Client: What is the target, and where does the binder sit?

Consultant: It is an MmcQ/YjbR family DNA-binding protein from Alphaproteobacteria, possibly just one domain of it. An antibody Fv sits on a largely helical patch with aromatic side chains among polar and charged ones.

Client: Here is the target sequence: MAVEIARVKALIATLPAVSSAPHFHRTAYRTPRKTFATLDEAGNDLNLMFDPDHRDFFCAQVPDAFSPVPGGWGRMGATRCDLAVVDEATLLSALTAAHRLAAPRTRRGPDRRA

And here is the starting Fv: VH: EVKLHQSGAELVNPGASVKISCKAPGYLSNSYLFEWVKQRPGHGLEWIGEINSKTGKANYNEKFKDKATFTADTSSNTAYMQLSSLTSDDSAVYYCAKGNSRYWGQGTTVTVSS VL: DIELTQSPSSMYASLGERVTITCKASQDKPFFFNWFQQKPGKSPKTLIYHTTKLADGVPSRFSGSGSGQDYSLIISSLEFEDMGIYYCLQRRIGIATFGGGTKLELK

A model of the two together, with the target as the first chain:
């Protein structure tokens, strides 16, 4: 049932416009707009930059794998995924959701046109 | 196999209300989501909505938002659905489910008579 | 506004046949897909949850697959006890939608 770190990276590589950079002991994965996930290879966990609605959804749907990040980040929606428990289809759904939330807006409203 | 225990069948008058209970065993207490499903005789399954027993947040199918009201009691691991202003269209078997629809109740038959 | 088209609405198949039942979402990829079997007078029984996971006690001849908008339940070799009505369910935030059902009858 677990997802190996190499497989996590492969799933992230399927998402468009992703860059990565070190962040303390984790690797931060970003769209051009912001970070959507951080990976702790040693701790075998992944943090997803969800909003509260997505946090609540995944925590309720797969409570064995997803939990709020402690503290203020968790209250804002950040969600921990346990890679030893989660299945690959669920992880891809979660990664895709976090990536979508972080994607740049490709279209501006009428009031913002130059 | 039936894992959730629902309250017994109800025979009620038009315009009345009914409250159906759904008790989960203690080993499912770490799953906070209860879902409710309607099935009229000879018809398919309709999703009514859900309640997160940890947060108290309920989400309703738009069709049922003025018909059904969800509550939950975390200490007894029991969810409730109240159906109001009953009509003959409300005569159905009502199921609860838990654990992302992995576990189902036995169903509660509601019959609305004149 | 999520619609879920399940096909076929009914079918007739022989023992040992490979059976495929499909569901198509009308919009963006749903987060999860589940599959259920229902026998007359019984509660639904979960076959597949979280898109591809086989529920406890469900025979390995059942599998779920899909991506994007297209999802399938596959019975690799039909058994007599597989007769019944099959439903899919798509999950999104705050809403879930059942397919219309597929009545599977044995020849």
């Amino acid at each position: 049932m677990a997802v190996e770190i190499a497989r996590v990276k492969a799933l992230i590589a399927t998402l468009p416009a992703v860059s990565s950079a070190p962040h303390f002991h984790r690797t931060a994965y970003r769209t051009p707009r912001k970070t959507f996930a951080t990976l702790d290879e040693a701790g075998n966990d992944l943090n997803l930059m969800f909003d509260p609605d997505h946090r609540d959804f995944f925590c309720a749907q797969v409570p064995d794998a997803f939990s709020p990040v402690p503290g203020g980040w968790g209250r804002m929606g950040a969600t921990r995924c346990d890679l030893a428990v989660v299945d690959e289809a669920t992880l891809l759904s979660a990664l895709t959701a976090a990536h979508r939330l972080a994607a740049p807006r490709t279209r501006r409203g009428p009031d913002r046109r130059a | 196999e039936v894992k959730l225990h629902q309250s017994g069948a109800e025979l009620v008058n038009p315009g009345a209300s009914v409250k159906i209970s759904c008790k989960a065993p203690g080993y499912l207490s770490n799953s906070y989501l209860f879902e409710w499903v309607k099935q009229r005789p000879g018809h398919g399954l309709e999703w009514i909505g859900e309640i997160n027993s940890k947060t108290g947040k309920a989400n309703y199918n738009e069709k049922f938002k003025d018909k059904a009201t969800f509550t939950a009691d975390t200490s007894s691991n029991t969810a409730y659905m109240q159906l109001s202003s009953l009509t003959s269209d409300d005569s159905a078997v009502y199921y609860c489910a838990k654990g992302n629809s992995r576990y189902w109740g036995q169903g509660t038959t509601v019959t609305v008579s004149s | 506004d999520i619609e879920l088209t399940q096909s076929p609405s009914s079918m007739y198949a022989s023992l040992g046949e490979r059976v495929t039942i499909t569901c198509k979402a009308s919009q963006d990829k749903p987060f999860f897909f589940n599959w259920f079997q229902q026998k007359p007078g019984k509660s639904p029984k979960t076959l597949i949850y979280h898109t591809t996971k086989l529920a406890d006690g469900v025979p390995s001849r059942f599998s779920g697959s899909g991506s994007g908008q297209d999802y399938s339940l596959i019975i690799s070799s039909l058994e007599f006890e597989d007769m019944g009505i099959y439903y899919c369910l798509q999950r999104r935030i705050g809403i879930a939608t059942f397919g219309g059902g597929t009545k599977l009858e044995l020849k």

Consultant: Numbering runs sequentially along each chain, without an antibody scheme. Every structure and effect we discuss is a prediction, and none rests on measured binding.

Client: Take heavy N100K. In CDR-H3, Asn100 rests against the target's Gln61. What does lysine do?

Consultant: It is predicted to be harmful. Lysine still meets Gln61 and light Ile93 picks up target Asp53, but light His50 loses target Val62. A long, charged side chain may fit less well here than a small amide.

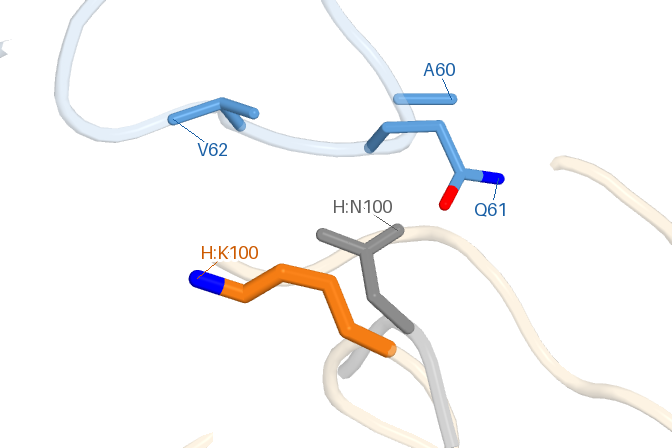
Heavy N100K near target Ala60, Gln61 and Val62, with the old side chain gray, the new one orange and target residues blue. Throughout, dashed lines are the polar contacts of just the one model drawn; the text follows the consensus of the predictions, so the two can differ.

Client: What about light F32E? This CDR-L1 phenylalanine touches the target's Phe57, Phe58, Gln61, Val62 and Thr90.

Consultant: That mutant is expected to be a far weaker binder, and it has no reliable pose. The likely trouble is that a carboxylate gives up water to lie against a mostly nonpolar surface.

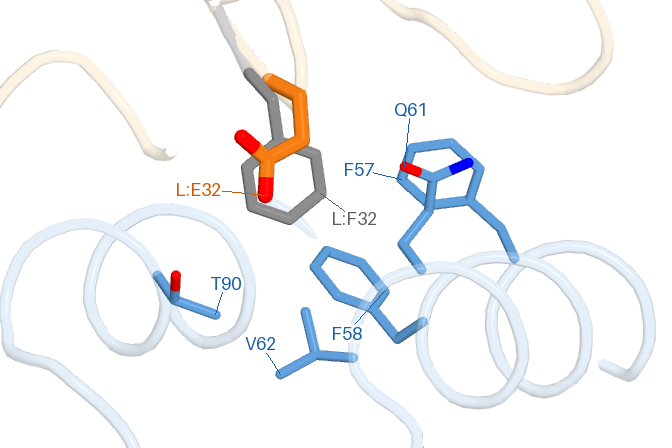
Light F32E laid onto the earlier pose, with target Phe57, Phe58, Gln61, Val62 and Thr90.

Client: In CDR-L3, light Ile93 lies against target His54 and Phe57. How does I93V fare?

Consultant: It is predicted to be harmless, with no clear gain, so isoleucine stays. Valine keeps both partners and adds target Asp53 and Ala114. Either branched, nonpolar side chain seems adequate.

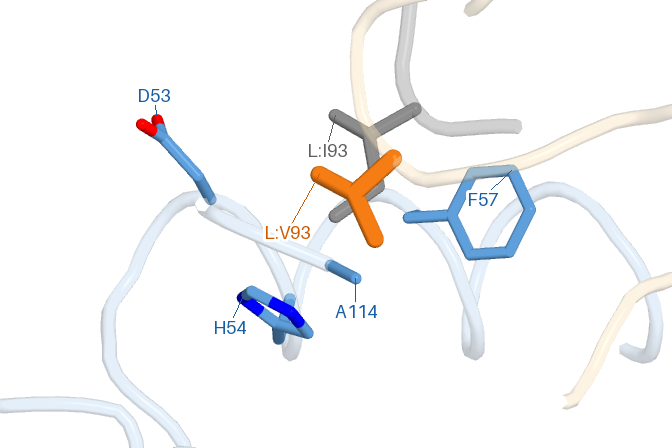
Light I93V beside target Asp53, His54, Phe57 and Ala114.

Client: Light K53A changes a CDR-L2 lysine that touches target Asp87. What follows?

Consultant: Expect it to hurt. Alanine makes no lasting target contact, and light His50 trades its contact with target Val62 for a hydrogen bond to Thr90. Lysine's reach and positive charge probably suit the acidic Asp87.

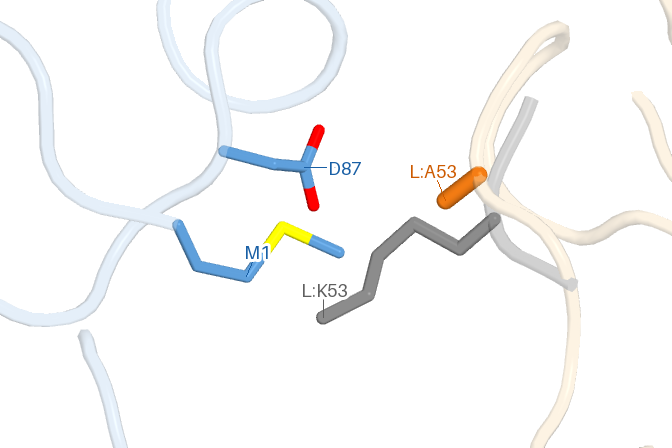
Light K53A with target Met1 and Asp87.

Client: Back at heavy Asn100, next to target Gln61, what about N100L?

Consultant: A weaker binder is expected. Leucine reaches target Phe57, Ala60 and Gln61, but the pose moves, and light Phe31 loses both its contact with target Ala97 and its backbone hydrogen bond to Ser93. The local gain seems to cost more elsewhere.

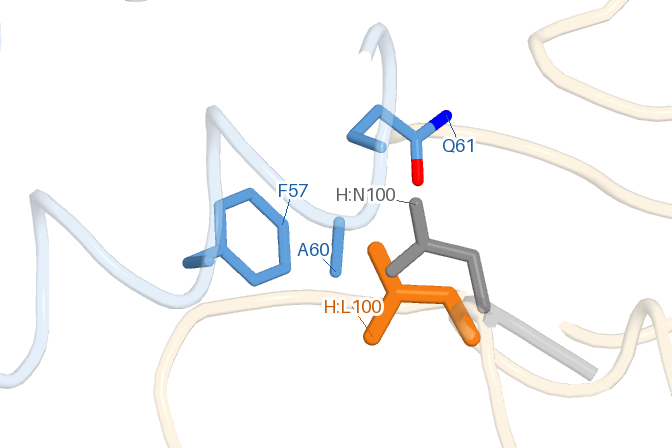
Heavy N100L, with the old binder laid onto the new pose, near target Phe57, Ala60 and Gln61.

Client: And light K53F, replacing the lysine at target Asp87 with a ring?

Consultant: This is predicted to be very harmful, and no trustworthy pose emerges. Like alanine, phenylalanine removes the charge beside Asp87. Its rigid bulk may also be hard to accommodate.

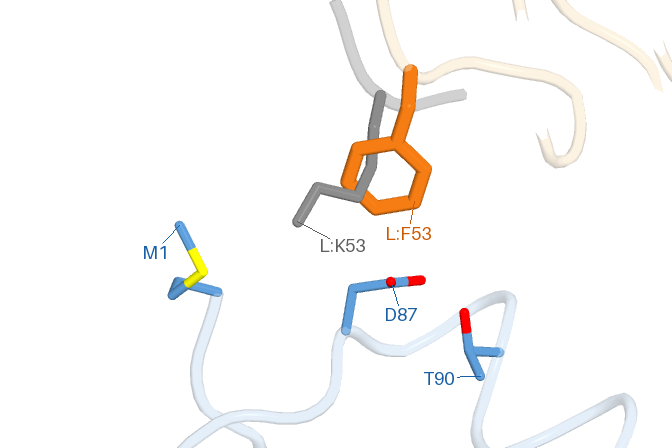
Light K53F with target Met1, Asp87 and Thr90.

Client: Light Phe31 in CDR-L1 contacts target Phe57, Phe58 and Ala97, and its backbone hydrogen-bonds to Ser93. What does F31L do?

Consultant: It is predicted to be helpful, and this mutant becomes the working design. Leucine gives up Ala97 but keeps both phenylalanines and the backbone bond, while light Ile93 gains target Asp53. A smaller nonpolar side chain may settle more easily against the two rings.

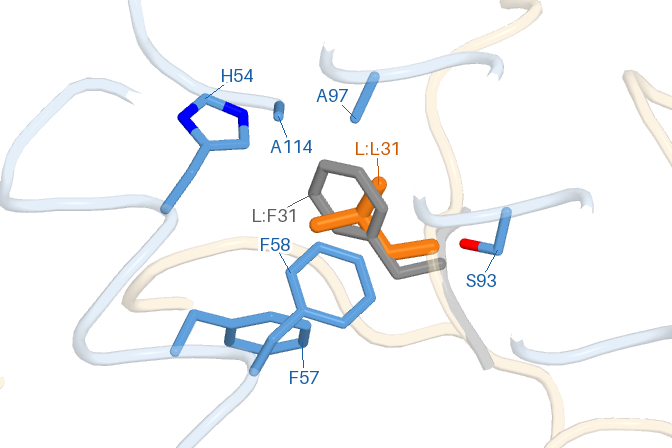
Light F31L among target His54, Phe57, Phe58, Ser93, Ala97 and Ala114.

Client: Next door, light Phe32 still covers target Phe57, Phe58, Gln61, Val62 and Thr90. How about F32N?

Consultant: That is expected to hurt badly. Asparagine only grazes Phe57 and Gln61, and light Thr52 loses target Ala89. Even without a charge, a short polar group appears to be a poor cover for this patch.

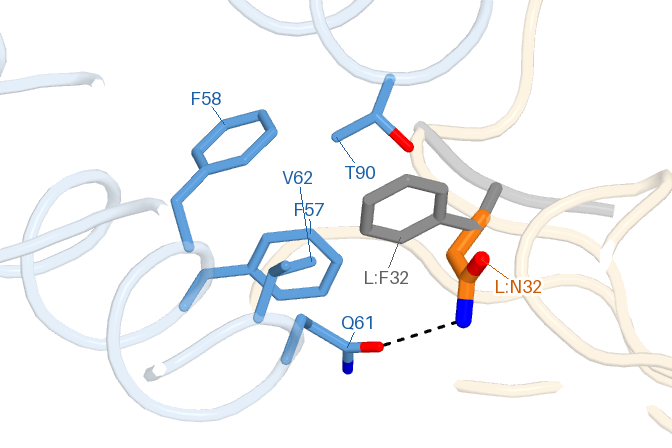
Light F32N with target Phe57, Phe58, Gln61, Val62 and Thr90.

Client: What if that same ring, on the same patch, gives way to lysine in light F32K?

Consultant: The mutant is expected to be a much weaker binder, and its placement is uncertain. With acid, amide and base all faring poorly, the position seems to need nonpolar character.

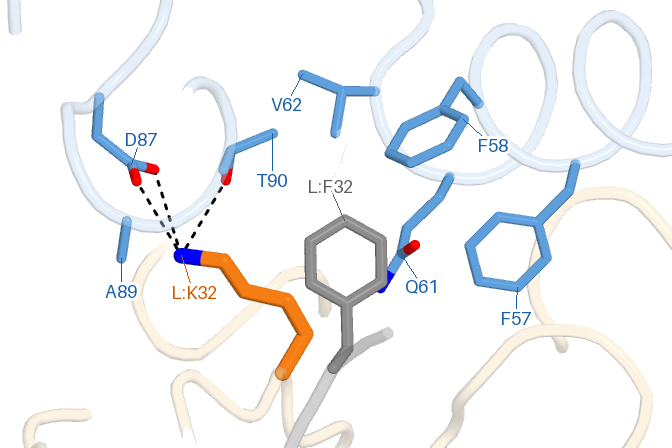
Light F32K near target Phe57, Phe58, Gln61, Val62, Asp87, Ala89 and Thr90.

Client: Light Lys29, also in CDR-L1, just brushes the target's Arg100. What happens with K29D?

Consultant: It is expected to help, so it joins F31L in the working design. Aspartate lies against Arg100 and forms a salt bridge, plausibly turning repulsion into attraction. Elsewhere, heavy Ser31 meets and hydrogen-bonds to target Gln61, and heavy Tyr32 makes a backbone-to-backbone bond with Ala60. Heavy Asn100 loses a hydrogen bond to Gln61, and light Phe32 lets go of Gln61 and Val62.

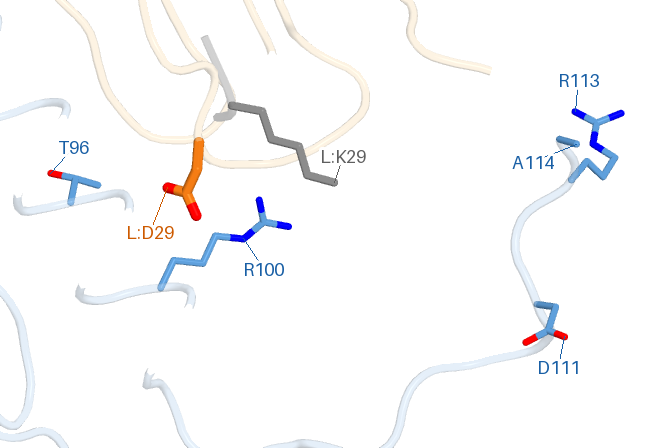
Light K29D with target Thr96, Arg100, Asp111, Arg113 and Ala114.

Client: Light Gln27 in that loop has no consistent target contact. How does Q27E compare?

Consultant: The prediction is that it is harmless, and glutamine is retained. Glutamate finds no steady partner either, which suggests that added negative charge needs a basic residue within reach to pay off.

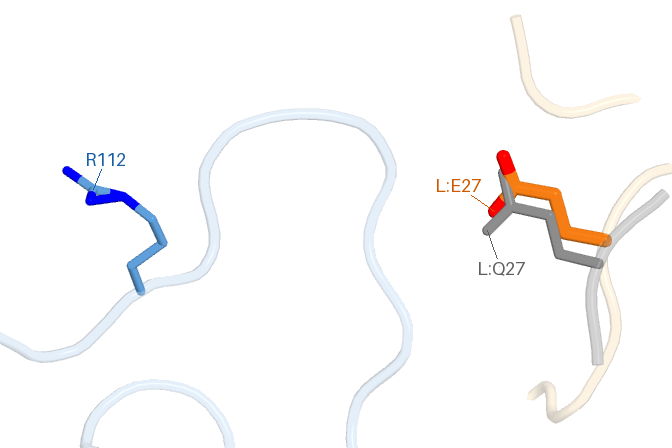
Light Q27E with target Arg112.

Client: In CDR-H1, heavy Asn30 skims target Gln61, Pro63 and Asp64. What of N30S?

Consultant: It is expected neither to help nor to hurt, and is not kept. Serine skims Gln61, Val62 and Pro63, so this looks like a loose edge where either small polar residue serves.

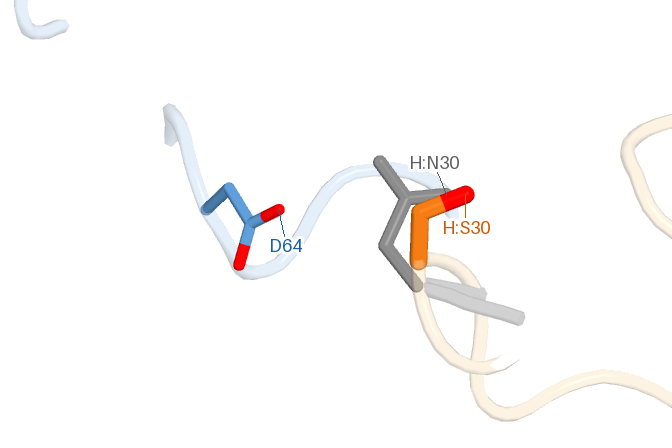
Heavy N30S with target Asp64.

Client: Light Asp28 in CDR-L1 makes only glancing contact with target Arg100. And D28Y?

Consultant: That swap is predicted to be harmless but no real advance, so aspartate remains. Tyrosine does lie against Arg100. The added contact may simply offset the lost negative charge.

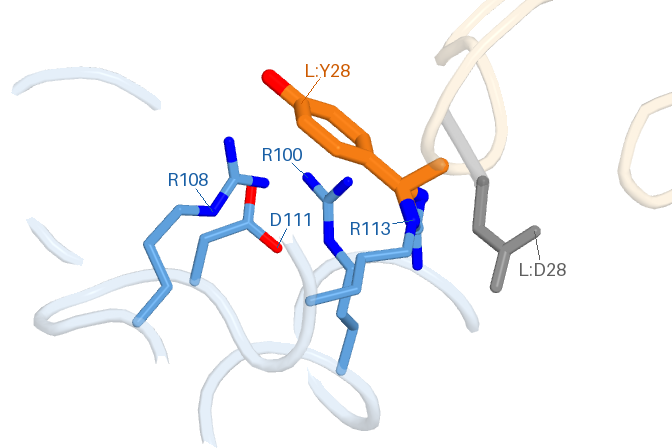
Light D28Y near target Arg100, Arg108, Asp111 and Arg113.

Client: Light I95P alters a CDR-L3 residue with no regular target contact. What is the outcome?

Consultant: It is predicted to be harmful. Proline makes no steady contact either, yet heavy Ser31 and Tyr32 lose their hold on target Gln61 and Ala60. In exchange, heavy Asn100 hydrogen-bonds to Gln61, light Phe32 touches it, and light Asp28 forms a salt bridge with target Arg100. These contacts don't explain the decline, though proline may distort the loop.

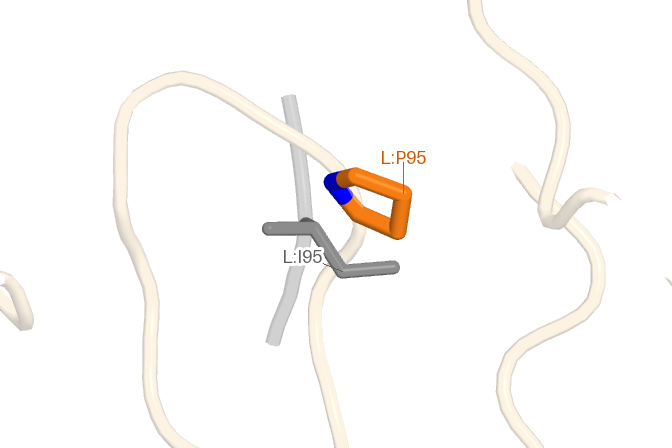
Light I95P, with no target residue close enough to be drawn.

Client: Light Leu31 sits on target Phe57 and Phe58, its backbone bonded to Ser93. What does L31N do?

Consultant: The mutant is expected to be a weaker binder. Asparagine hardly reaches Phe57 and Ser93, the Fv shifts, and heavy Ser31 and Tyr32 lose target Gln61 and Ala60. New contacts form: heavy Lys57 makes a salt bridge with target Asp56, the light Asp28 backbone bonds to target Arg100, and light Pro30 meets target Phe58. They apparently cannot replace a nonpolar side chain on the rings.

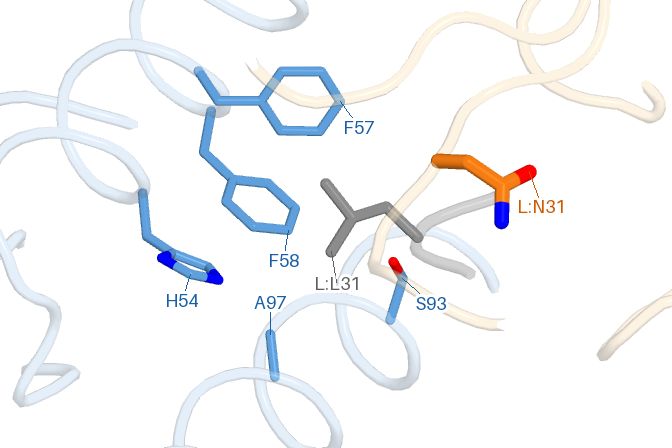
Light L31N among target His54, Phe57, Phe58, Ser93 and Ala97.

Client: Light Phe32 now touches target Phe57, Phe58, Thr90 and Ser93. How about F32L?

Consultant: A stronger binder is expected, and the working design takes on the mutation. Leucine contacts Phe57 and Gln61. Light Leu31 gains target His54, light His50 regains Val62, and light Lys53 regains Asp87, although heavy Ser31 and Tyr32 lose Gln61 and Ala60. Unlike the polar replacements, leucine keeps the position hydrophobic, and its smaller size may let its neighbors close in.

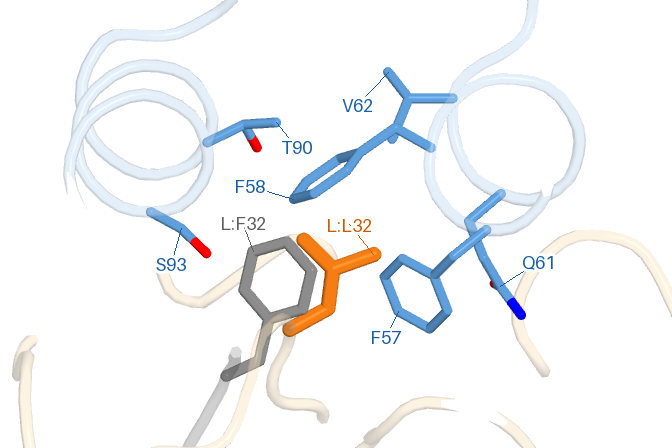
Light F32L with target Phe57, Phe58, Gln61, Val62, Thr90 and Ser93.

Client: Heavy Asn100 hydrogen-bonds to target Gln61 in this design. What about N100F?

Consultant: It is expected to hurt severely. The ring reaches target Phe57, Gln61, Val62 and Thr90, but the binder moves. Light Leu31 loses target His54 and its bond to Ser93, and light Leu32 loses Gln61, while light Asp29 gains packing on target Arg100 and light His50 bonds to Ser93. As with lysine and leucine, a larger side chain here seems to disturb the light chain's fit.

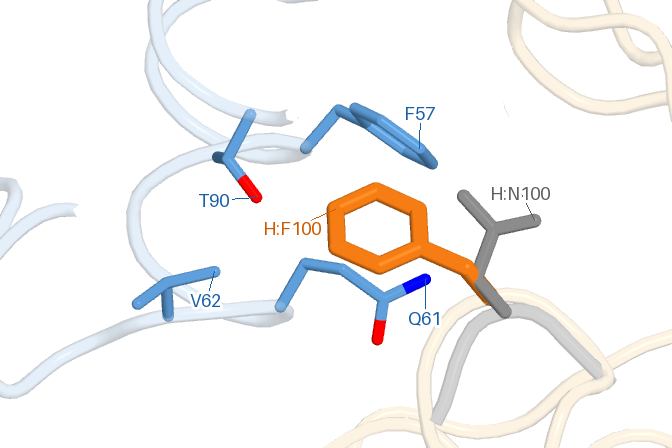
Heavy N100F, with the old binder laid onto the new pose, near target Phe57, Gln61, Val62 and Thr90.

Client: Which design comes out best overall?

Consultant: The one with light K29D + F31L + F32L. It is expected to be a far stronger binder than the start, and its interface is modelled with confidence. Its sequence is: VH: EVKLHQSGAELVNPGASVKISCKAPGYLSNSYLFEWVKQRPGHGLEWIGEINSKTGKANYNEKFKDKATFTADTSSNTAYMQLSSLTSDDSAVYYCAKGNSRYWGQGTTVTVSS VL: DIELTQSPSSMYASLGERVTITCKASQDDPLLFNWFQQKPGKSPKTLIYHTTKLADGVPSRFSGSGSGQDYSLIISSLEFEDMGIYYCLQRRIGIATFGGGTKLELK

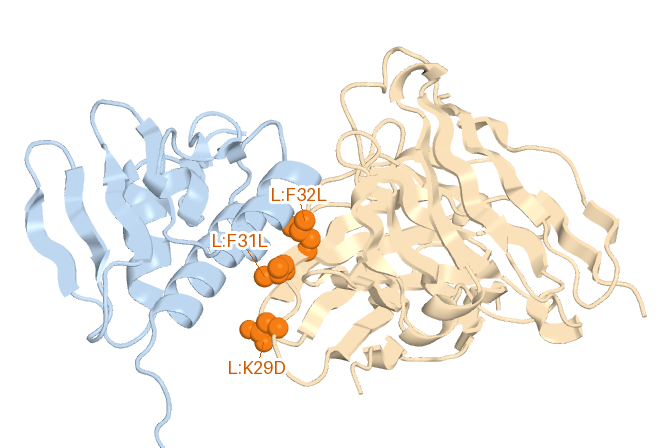
The whole final complex, with the target pale blue, the binder pale orange and side chains that differ from the start as orange spheres.

Client: So what does this target want from a binder?

Consultant: The predictions favor a nonpolar center on the target's Phe57 and Phe58, supplied mainly by CDR-L1. Leucine is preferred over phenylalanine at light 31 and 32, with the backbone of 31 bonded to target Ser93. Light Arg91 and isoleucine or valine at light 93 also cover Phe57.

Around that center, they favor matched polar partners: aspartate at light 29 for target Arg100, lysine at light 53 for Asp87, and a compact asparagine at heavy 100 for Gln61. Light His50, light Thr52 and heavy Leu33 complete the rim at target Val62, Ala89 and Ala60. Light 27, light 28 and heavy 30 tolerate the mutations tried.

The predictions argue against polar side chains at light 31 or 32, removing the lysine at light 53, proline at light 95, and extra bulk at heavy 100, even when that bulk touches more of the target.